# Mutations in a nanobody directed at a high-potential iron-sulfur protein

An arginine at the start of a proline-rich tail marked the site examined on the target, a high-potential iron-sulfur protein from Verrucomicrobiota. The binder was a nanobody of 117 residues, numbered sequentially along its chain rather than by an antibody scheme. Every structure and binding outcome was computed, and none was measured.

Target sequence: MNNRRQFLSRLVAGVPATMAGLAIAQTPPPPPVVKLEESDPVAMALGYKTDTTKVDSTKYPQHKPDQICADCALLTGAVKDGYAPCSAFGNKLVTEKGWCSVYVKRPEPAK

Starting nanobody: EVQLVESGGGLVQPGGSLRLSCAASGGILSDYVMGWFRQAPGKEREFVAAIYLGGDDTAYADSVKGRFTISADNSKNTAYLQMNSLKPEDTAVYYCAKFDYDFTEDWGQGTLVTVSS

Modelled complex:
């Protein structure tokens, strides 16, 4: 049984007529093919580094070495081949071990 | 199904203030992140602020830090964005979003903020 709760729930709760005519709402968007570069103007503005151990903690005193993109709440997809889409960068791919200044730890499932 | 409704947008003078609200309904869990994003005409959507509703951790884009404050009222399942010292470059459609542990994202329909004399 495929248990993609959000994907299937939205389609089931949506308008059935649109599902019959267009299947575009049923498929997840493909991951963006664009990797975020540290030189990207938005990446520079948010202090993005592909490796959290390279962050200048004097410039970003909120930074901690255990903060990585892989456990950031702003991801919009799971890590795949070392990359994940991030909503802070228009779903461009960030590295799993990266970091940026708007990092927020992803909530854990309730025990 | 979670549904998000933004409100509080409008026309405001430079230097003015607005408070945006994002009310969540339809089976809200207590342990998630609410965020605000904005999109100016012809530009990509950009991150503004986020708050972890389980512990009050916050994050802000540098462009709004010190001017905008995100907060939440968990008893009302509502996040707020207090926007002070508004500038014309803050003009955009503001979207709230909910992010969960399983990478699901829910988005509101947006509320327009126009900063102009």
């Amino acid at each position: 049984m495929n248990n993609r709760r959000q994907f299937l729930s939205r389609l089931v709760a949506g308008v059935p007529a649109t599902m019959a005519g267009l299947a575009i709402a049923q498929t997840p968007p493909p991951p963006p093919v664009v990797k975020l570069e540290e030189s990207d103007p938005v990446a520079m503005a948010l202090g993005y580094k592909t490796d959290t151990t390279k962050v200048d903690s004097t410039k970003y005193p909120q930074h901690k070495p255990d903060q990585i993109c892989a456990d950031c709440a702003l991801l919009t997809g799971a890590v795949k081949d070392g990359y994940a889409p991030c909503s802070a960068f228009g779903n461009k791919l960030v590295t799993e071990k990266g970091w940026c200044s708007v990092y927020v730890k992803r909530p854990e499932p309730a025990k | 199904e979670v549904q998000l409704v933004e409100s509080g947008g409008g026309l405001v003078q430079p230097g003015g203030s607005l408070r945006l609200s994002c009310a969540a309904s339809g089976g809200i869990l207590s342990d998630y992140v609410m965020g605000w994003f904005r999109q100016a005409p012809g530009k990509e959507r950009e991150f503004v602020a986020a708050i972890y509703l389980g512990g009050d951790d916050t994050a802000y884009a540098d462009s709004v830090k010190g001017r905008f404050t995100i907060s939440a009222d968990n008893s009302k399942n509502t996040a707020y964005l207090q926007m002070n010292s508004l500038k014309p470059e803050d003009t955009a459609v503001y979207y709230c979003a909910k992010f969960d542990y399983d990478f699901t994202e829910d988005w509101g329909q947006g509320t327009l903020v126009t900063v102009s004399s």

In the starting model, the binder's CDR3 supplied most of the interface. Its F99 lay against target L74 and S87, Y101 followed the tail, F103 fitted between the L75–A78 loop and the arginine, R106, and E105 touched T76. Binder V33, F37, F47 and A59 covered neighboring, mostly nonpolar residues. Each round mutated the current lead, the best design up to that point.

## 1. Y101E

For the binder carrying Y101E in CDR3, predicted association was strongly disfavored relative to the starting design. The tyrosine had rested against target E108 and P109, with its backbone hydrogen-bonded to R106. The mutant could not be placed reliably. Glutamate probably suffered both from losing the ring and from bringing negative charge near E108.

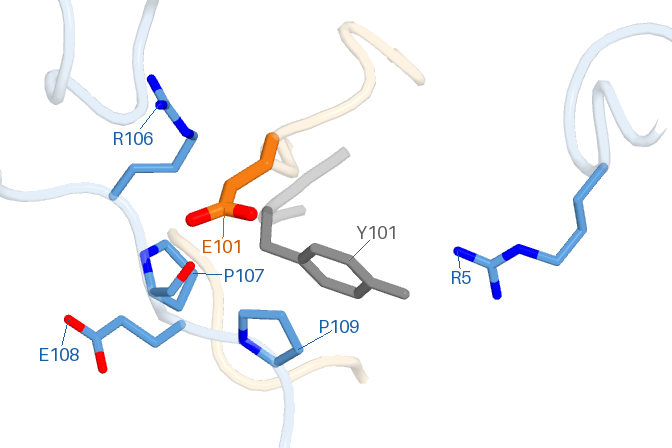
Y101E overlaid on the earlier pose near target R106, E108 and P109, with the old side chain gray, the new one orange and target residues blue. Here and below, any dashes link polar atoms that lie close in one sampled model; the description keeps to bonds found in a majority of the models.

## 2. F103K

Per the model, F103K in CDR3 probably impaired recognition severely. The phenylalanine had contacted target L75, T76, G77, A78 and R106, whereas lysine yielded no dependable binding geometry. A flexible, positive side chain was plausibly a poor substitute for a flat ring beside an arginine.

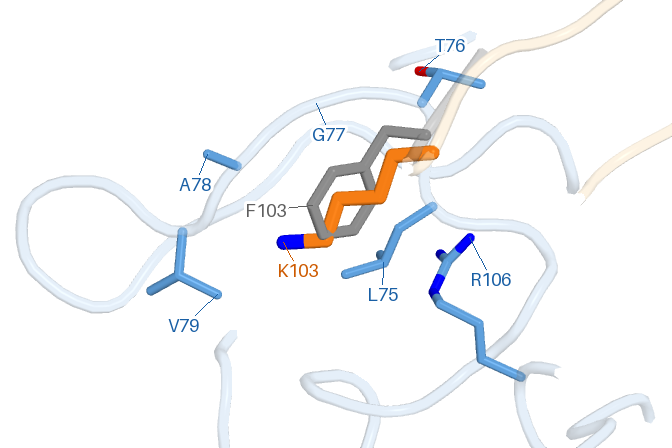
F103K with target L75–V79 and R106.

## 3. F99P

Predicted affinity fell sharply following F99P in CDR3. The ring had covered target L74 and S87, and without it the model settled on no trustworthy complex. Proline offers much less reach and also constrains the backbone, either of which could have contributed.

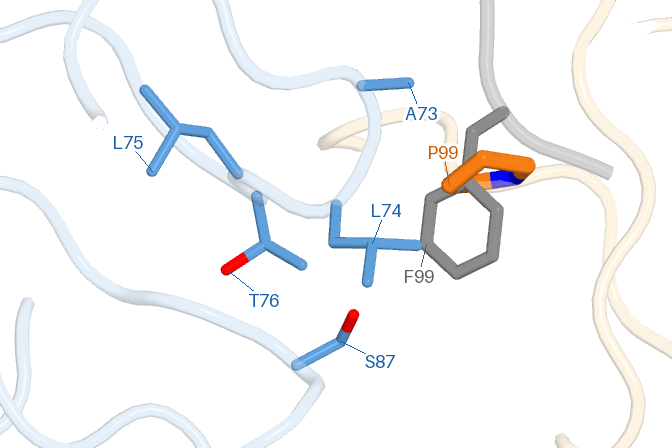
F99P overlaid on the earlier pose beside target A73–T76 and S87.

## 4. E105G

With E105G in CDR3, modelled association was disfavored relative to the current lead. The glutamate had touched only target T76, yet the mutant's placement was uncertain. Glycine removes the side chain and frees the backbone, so it may have loosened the loop.

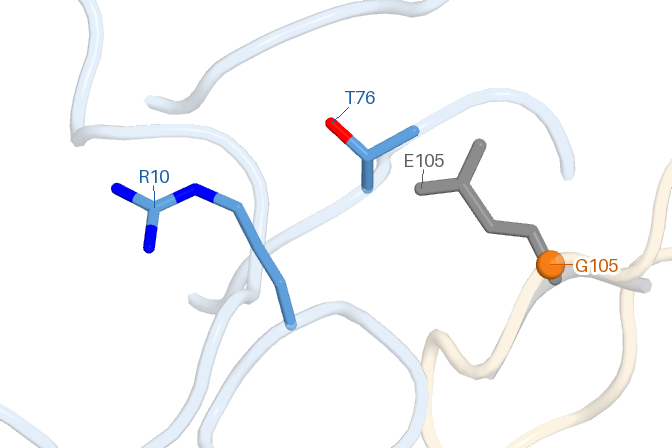
E105G with target T76 and R10.

## 5. A59L

The model indicated that A59L in CDR2 probably impaired recognition. Alanine had met target V102 alone, while leucine also reached target Y103 and V104, and the binder shifted. The wider contact brought no benefit, perhaps because accommodating the branched side chain disturbed the fit elsewhere.

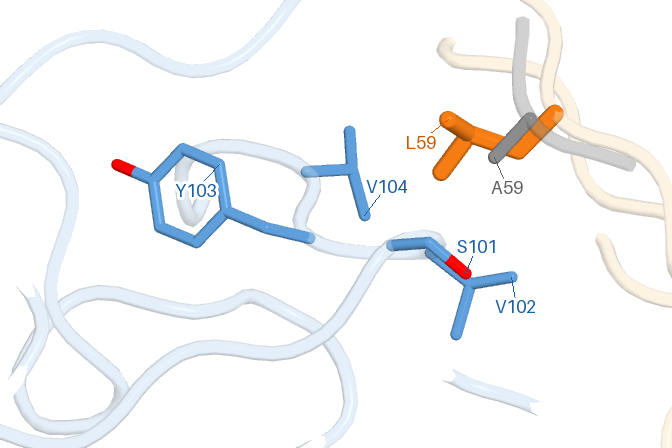
A59L beside target S101–V104.

## 6. A59K, Y101S and F103Y

Predicted affinity increased following A59K, Y101S and F103Y together, and this variant became the current lead. Binder K59 lay along target V102 and V104 and hydrogen-bonded to the backbone of target Y103. Lysine suits such a surface because its hydrocarbon stem can cover valines while its amine reaches a carbonyl.

Binder Y103 kept the phenylalanine's contacts and added a hydrogen bond to target R106. Binder S101 still touched P109 but lacked the E108 contact and the backbone bond to R106. The pose moved, bringing binder V33 against target P107. The new hydrogen bonds were a plausible source of the gain, although no single mutation could be credited.

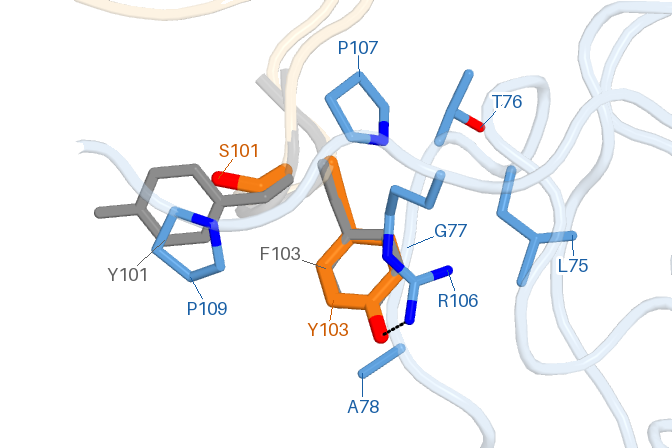
F103Y and Y101S with target L75–A78, R106, P107 and P109.

## 7. Y103W

For the binder carrying Y103W, computed association was much less favorable than for the current lead. Tryptophan touched the same target residues, L75–A78 and R106, but made no hydrogen bond to the arginine. The missing hydroxyl and a bulkier ring system may both have mattered, suggesting that aromatic character alone was insufficient.

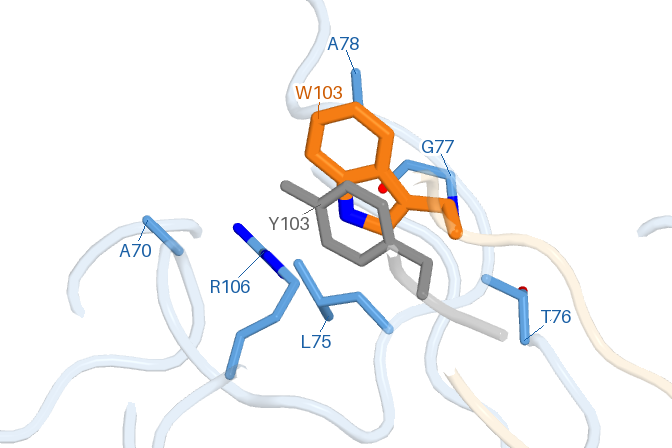
Y103W between target L75–A78 and R106.

## 8. L53I

Per the model, L53I in CDR2 probably enhanced recognition, and it was carried forward. Neither leucine nor isoleucine made sustained contact with the target, but the adjacent binder Y52 gained contact with target V104. The effect therefore appeared indirect, possibly because the β-branched residue adjusted the loop that presents Y52.

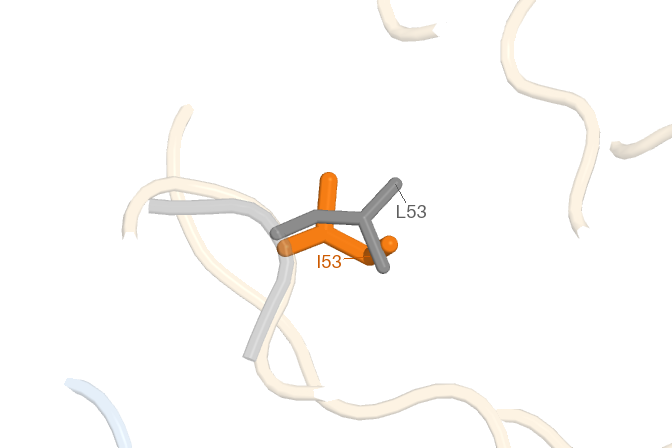
L53I, with no target residue near enough to be drawn.

## 9. F99L, E105Q and D106L

Modelled affinity decreased greatly following the CDR3 mutations F99L, E105Q and D106L. Binder F99 had contacted target L74 and S87, and E105 had met T76, while binder D106 had no regular partner. No reliable complex emerged. Loss of the ring was a possible cause, as in round 3, but it could not be separated from the removal of two negative charges.

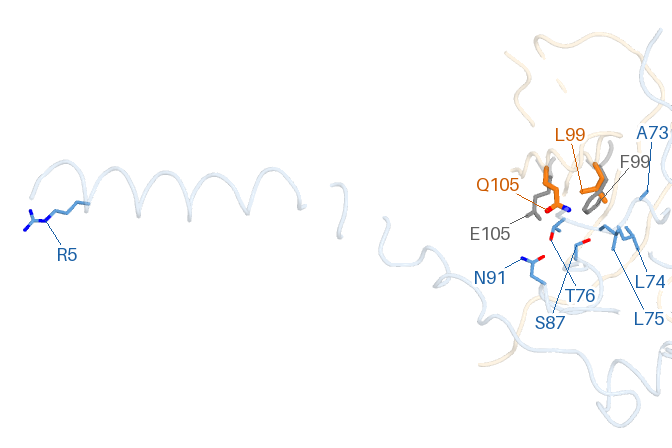
F99L and E105Q near target A73–T76 and S87.

## 10. K59I

With K59I, predicted association was disfavored relative to the current lead. Isoleucine retained contact with target V102 and V104 but could not hydrogen-bond to the backbone of target Y103. Binder F47 also lost target A88, and Y52 lost V104. Together with round 5, this suggested that the position benefited from a slender side chain with a polar tip more than from hydrophobic bulk.

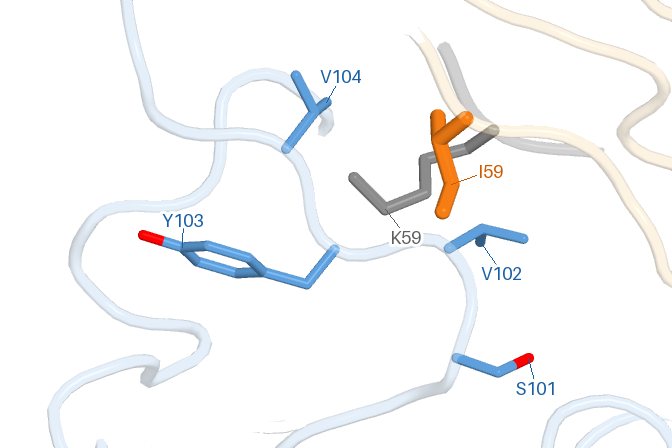
K59I beside target S101–V104.

## 11. E105S

According to the model, E105S probably left recognition intact, and the lead was unchanged. Serine only grazed target T76, and binder Y103 lost that residue too, while the backbone of binder S101 gained a hydrogen bond to target R106. These changes may have offset each other. The acidic side chain seemed dispensable, which pointed to flexibility as the likelier problem with glycine in round 4.

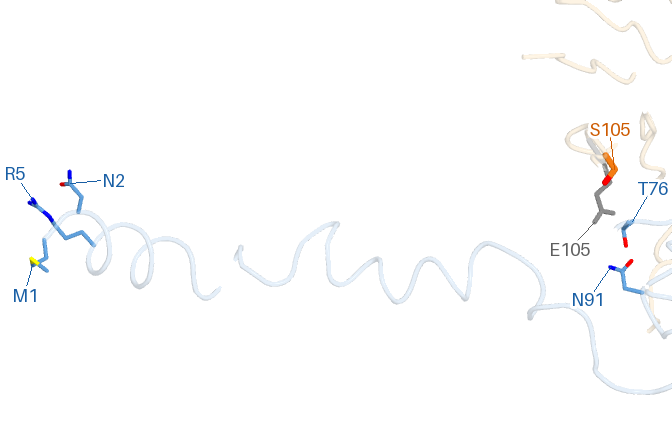
E105S near target T76 and N91.

## 12. F99I

Predicted affinity dropped steeply following F99I. Isoleucine kept target L74 but no longer reached S87. The binder shifted, separating its V33 from target P107 and breaking the bond between K59 and the target backbone. The phenyl ring thus appeared to help position the whole interface, which a shorter, branched hydrophobe could not do.

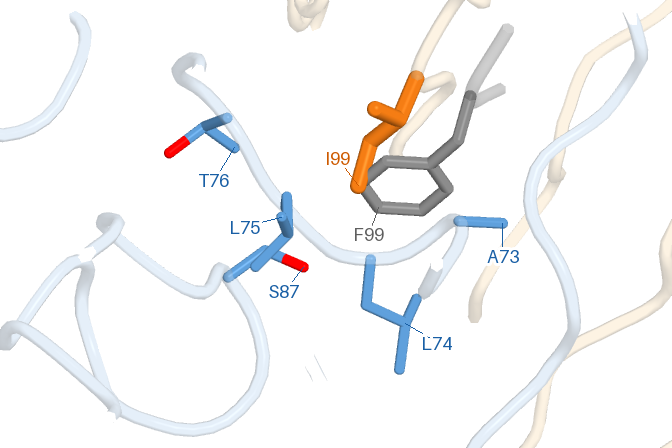
F99I with target A73–T76 and S87.

## 13. V33L, F99I and D100R

For the binder carrying V33L in CDR1 with F99I and D100R, modelled association was heavily disfavored. Binder V33 had contacted target A73, V104 and P107, whereas leucine met A73 and L74. I99 merely brushed its surroundings, and R100 lost the aspartate's marginal contact with target R106 and P107.

In the altered pose, binder E44 formed a salt bridge with target K92. However, binder Y52 left V104, S101 left P109, and Y103 lost its bond to R106. F99I alone had already caused a large decline, so the other mutations could not be judged individually.

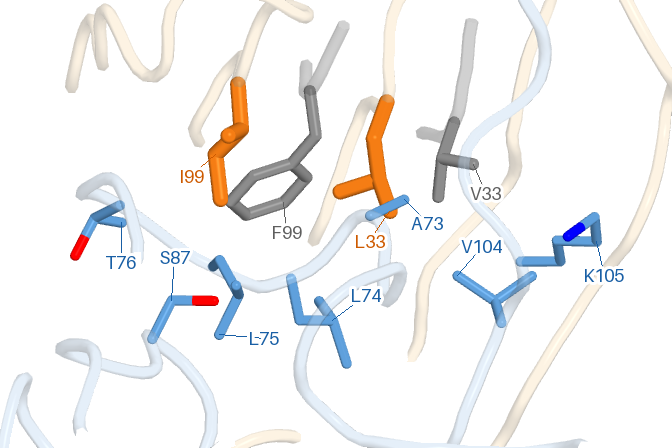
V33L and F99I near target A73–T76, S87 and V104.

## 14. D100S

Per the model, D100S in CDR3 probably preserved recognition, and it was not adopted. Aspartate had only skirted target R106 and P107, and serine remained at the fringe of R106. Despite the nearby arginine, the negative charge seemed to contribute little.

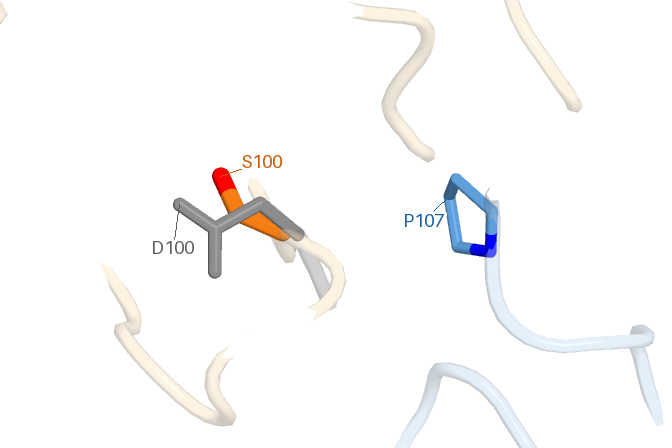
D100S beside target P107.

## 15. S101Y

Computed affinity rose following S101Y, and the variant became the current lead. Serine had touched target R106 and P109. The restored tyrosine lay against E108 and P109 and recovered the backbone hydrogen bond to R106, with a shift in pose. Aromatic rings pack well against proline, which probably favored tyrosine here. The result also implied that the gain in round 6 had come despite Y101S.

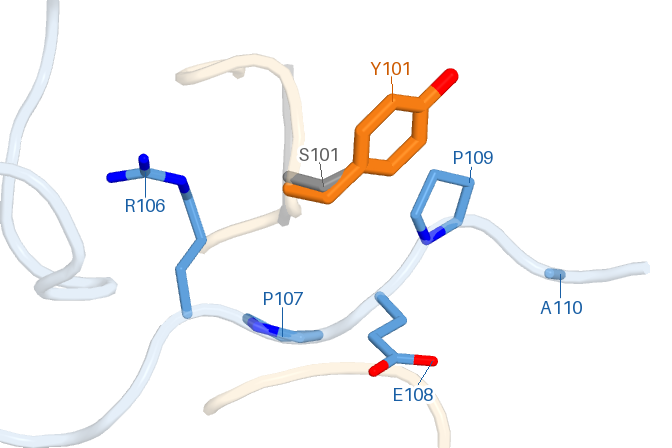
S101Y along target R106–A110.

## 16. F99I with Y101 present

With F99I made in the new lead, predicted association was again strongly disfavored. Isoleucine contacted target L74 and T76 instead of L74 and S87. As the binder moved, its V33 lost target V104 and P107, and F47 lost L74. Binder Y101 gained contact with R106, and binder E44 paired with target K92 but also approached the like-charged D40. The restored tyrosine did not compensate for the missing ring at 99.

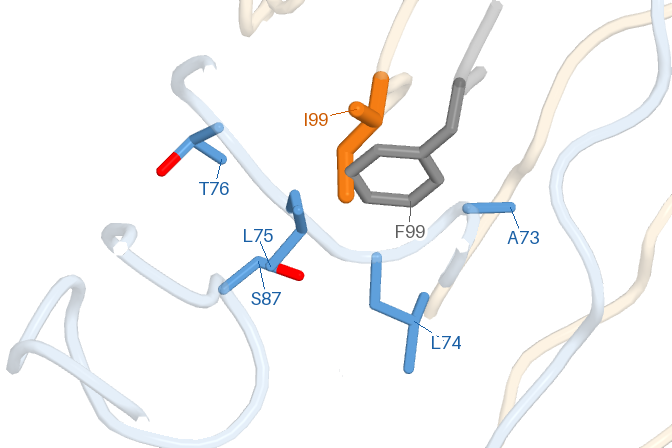
F99I beside target A73–T76 and S87.

## 17. Y103P

The model indicated that Y103P probably impaired recognition. Proline kept target L75 and G77 but gave up T76, A78 and R106, including the hydrogen bond to the arginine. A backbone-to-backbone hydrogen bond formed with G77, and binder F99 gained target A73. These additions may have limited the damage, but proline could not bridge the loop and the arginine as tyrosine had.

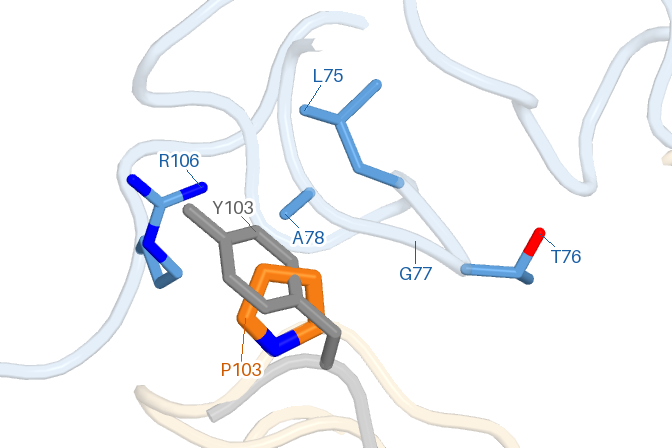
Y103P with target L75–A78 and R106.

## 18. Y32I, Y52V and Y101A

Predicted affinity decreased substantially following Y32I, Y52V and Y101A. Binder position 32 in CDR1 was marginal to target P107 with either residue. Valine at 52 scarcely reached target V104 and P107, which the tyrosine had covered. Alanine at 101 touched R106 and P109 but lost E108 and the backbone hydrogen bond.

Binder V33 also lost target V104, and K59 lost its bond to the target backbone. Reduced aromatic coverage of the tail was a likely explanation, although the contributions were not isolated.

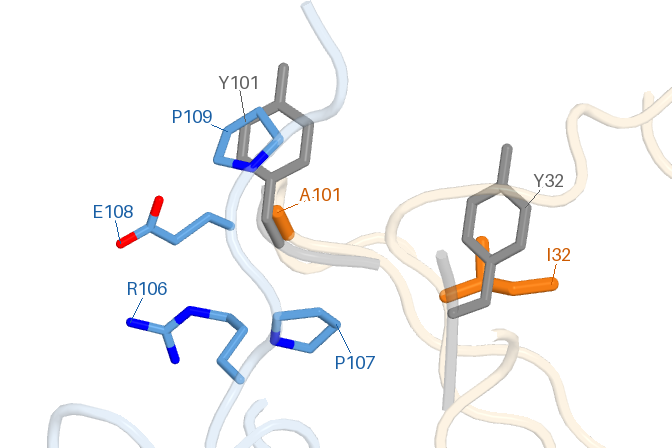
Y101A and Y32I near target R106–P109.

## The resulting design

The best design was that of round 15, which differed from the start by L53I, A59K and F103Y. It was predicted to bind far better than the starting nanobody, with a confidently modelled interface.

Final nanobody: EVQLVESGGGLVQPGGSLRLSCAASGGILSDYVMGWFRQAPGKEREFVAAIYIGGDDTKYADSVKGRFTISADNSKNTAYLQMNSLKPEDTAVYYCAKFDYDYTEDWGQGTLVTVSS

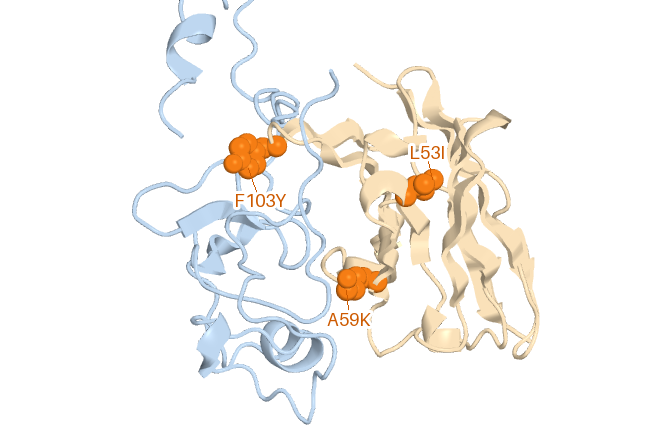
The final complex, with the target pale blue, the binder pale orange and side chains differing from the start shown as orange spheres.

## What the predictions favored

The predictions favored three aromatic residues in the binder's CDR3: phenylalanine at 99 over target L74 and S87, tyrosine at 101 against E108 and P109, and tyrosine at 103 between the L75–A78 loop and R106. Both tyrosines hydrogen-bonded to that arginine, Y101 through its backbone.

In CDR2, they favored lysine at 59, covering target V102 and V104 while bonding to the backbone between them, and isoleucine at 53, which apparently helped Y52 reach the target. Binder V33, F37 and F47 completed the nonpolar surface, although none was tested alone. Positions 100 and 105 each tolerated serine.

The choices to avoid, on these predictions, were nonaromatic residues at 99, glutamate or a small side chain at 101, lysine, tryptophan or proline at 103, branched hydrophobes at 59, and glycine at 105. Overall, the modelled site preferred closely fitting rings supported by hydrogen bonds to R106 and the target backbone.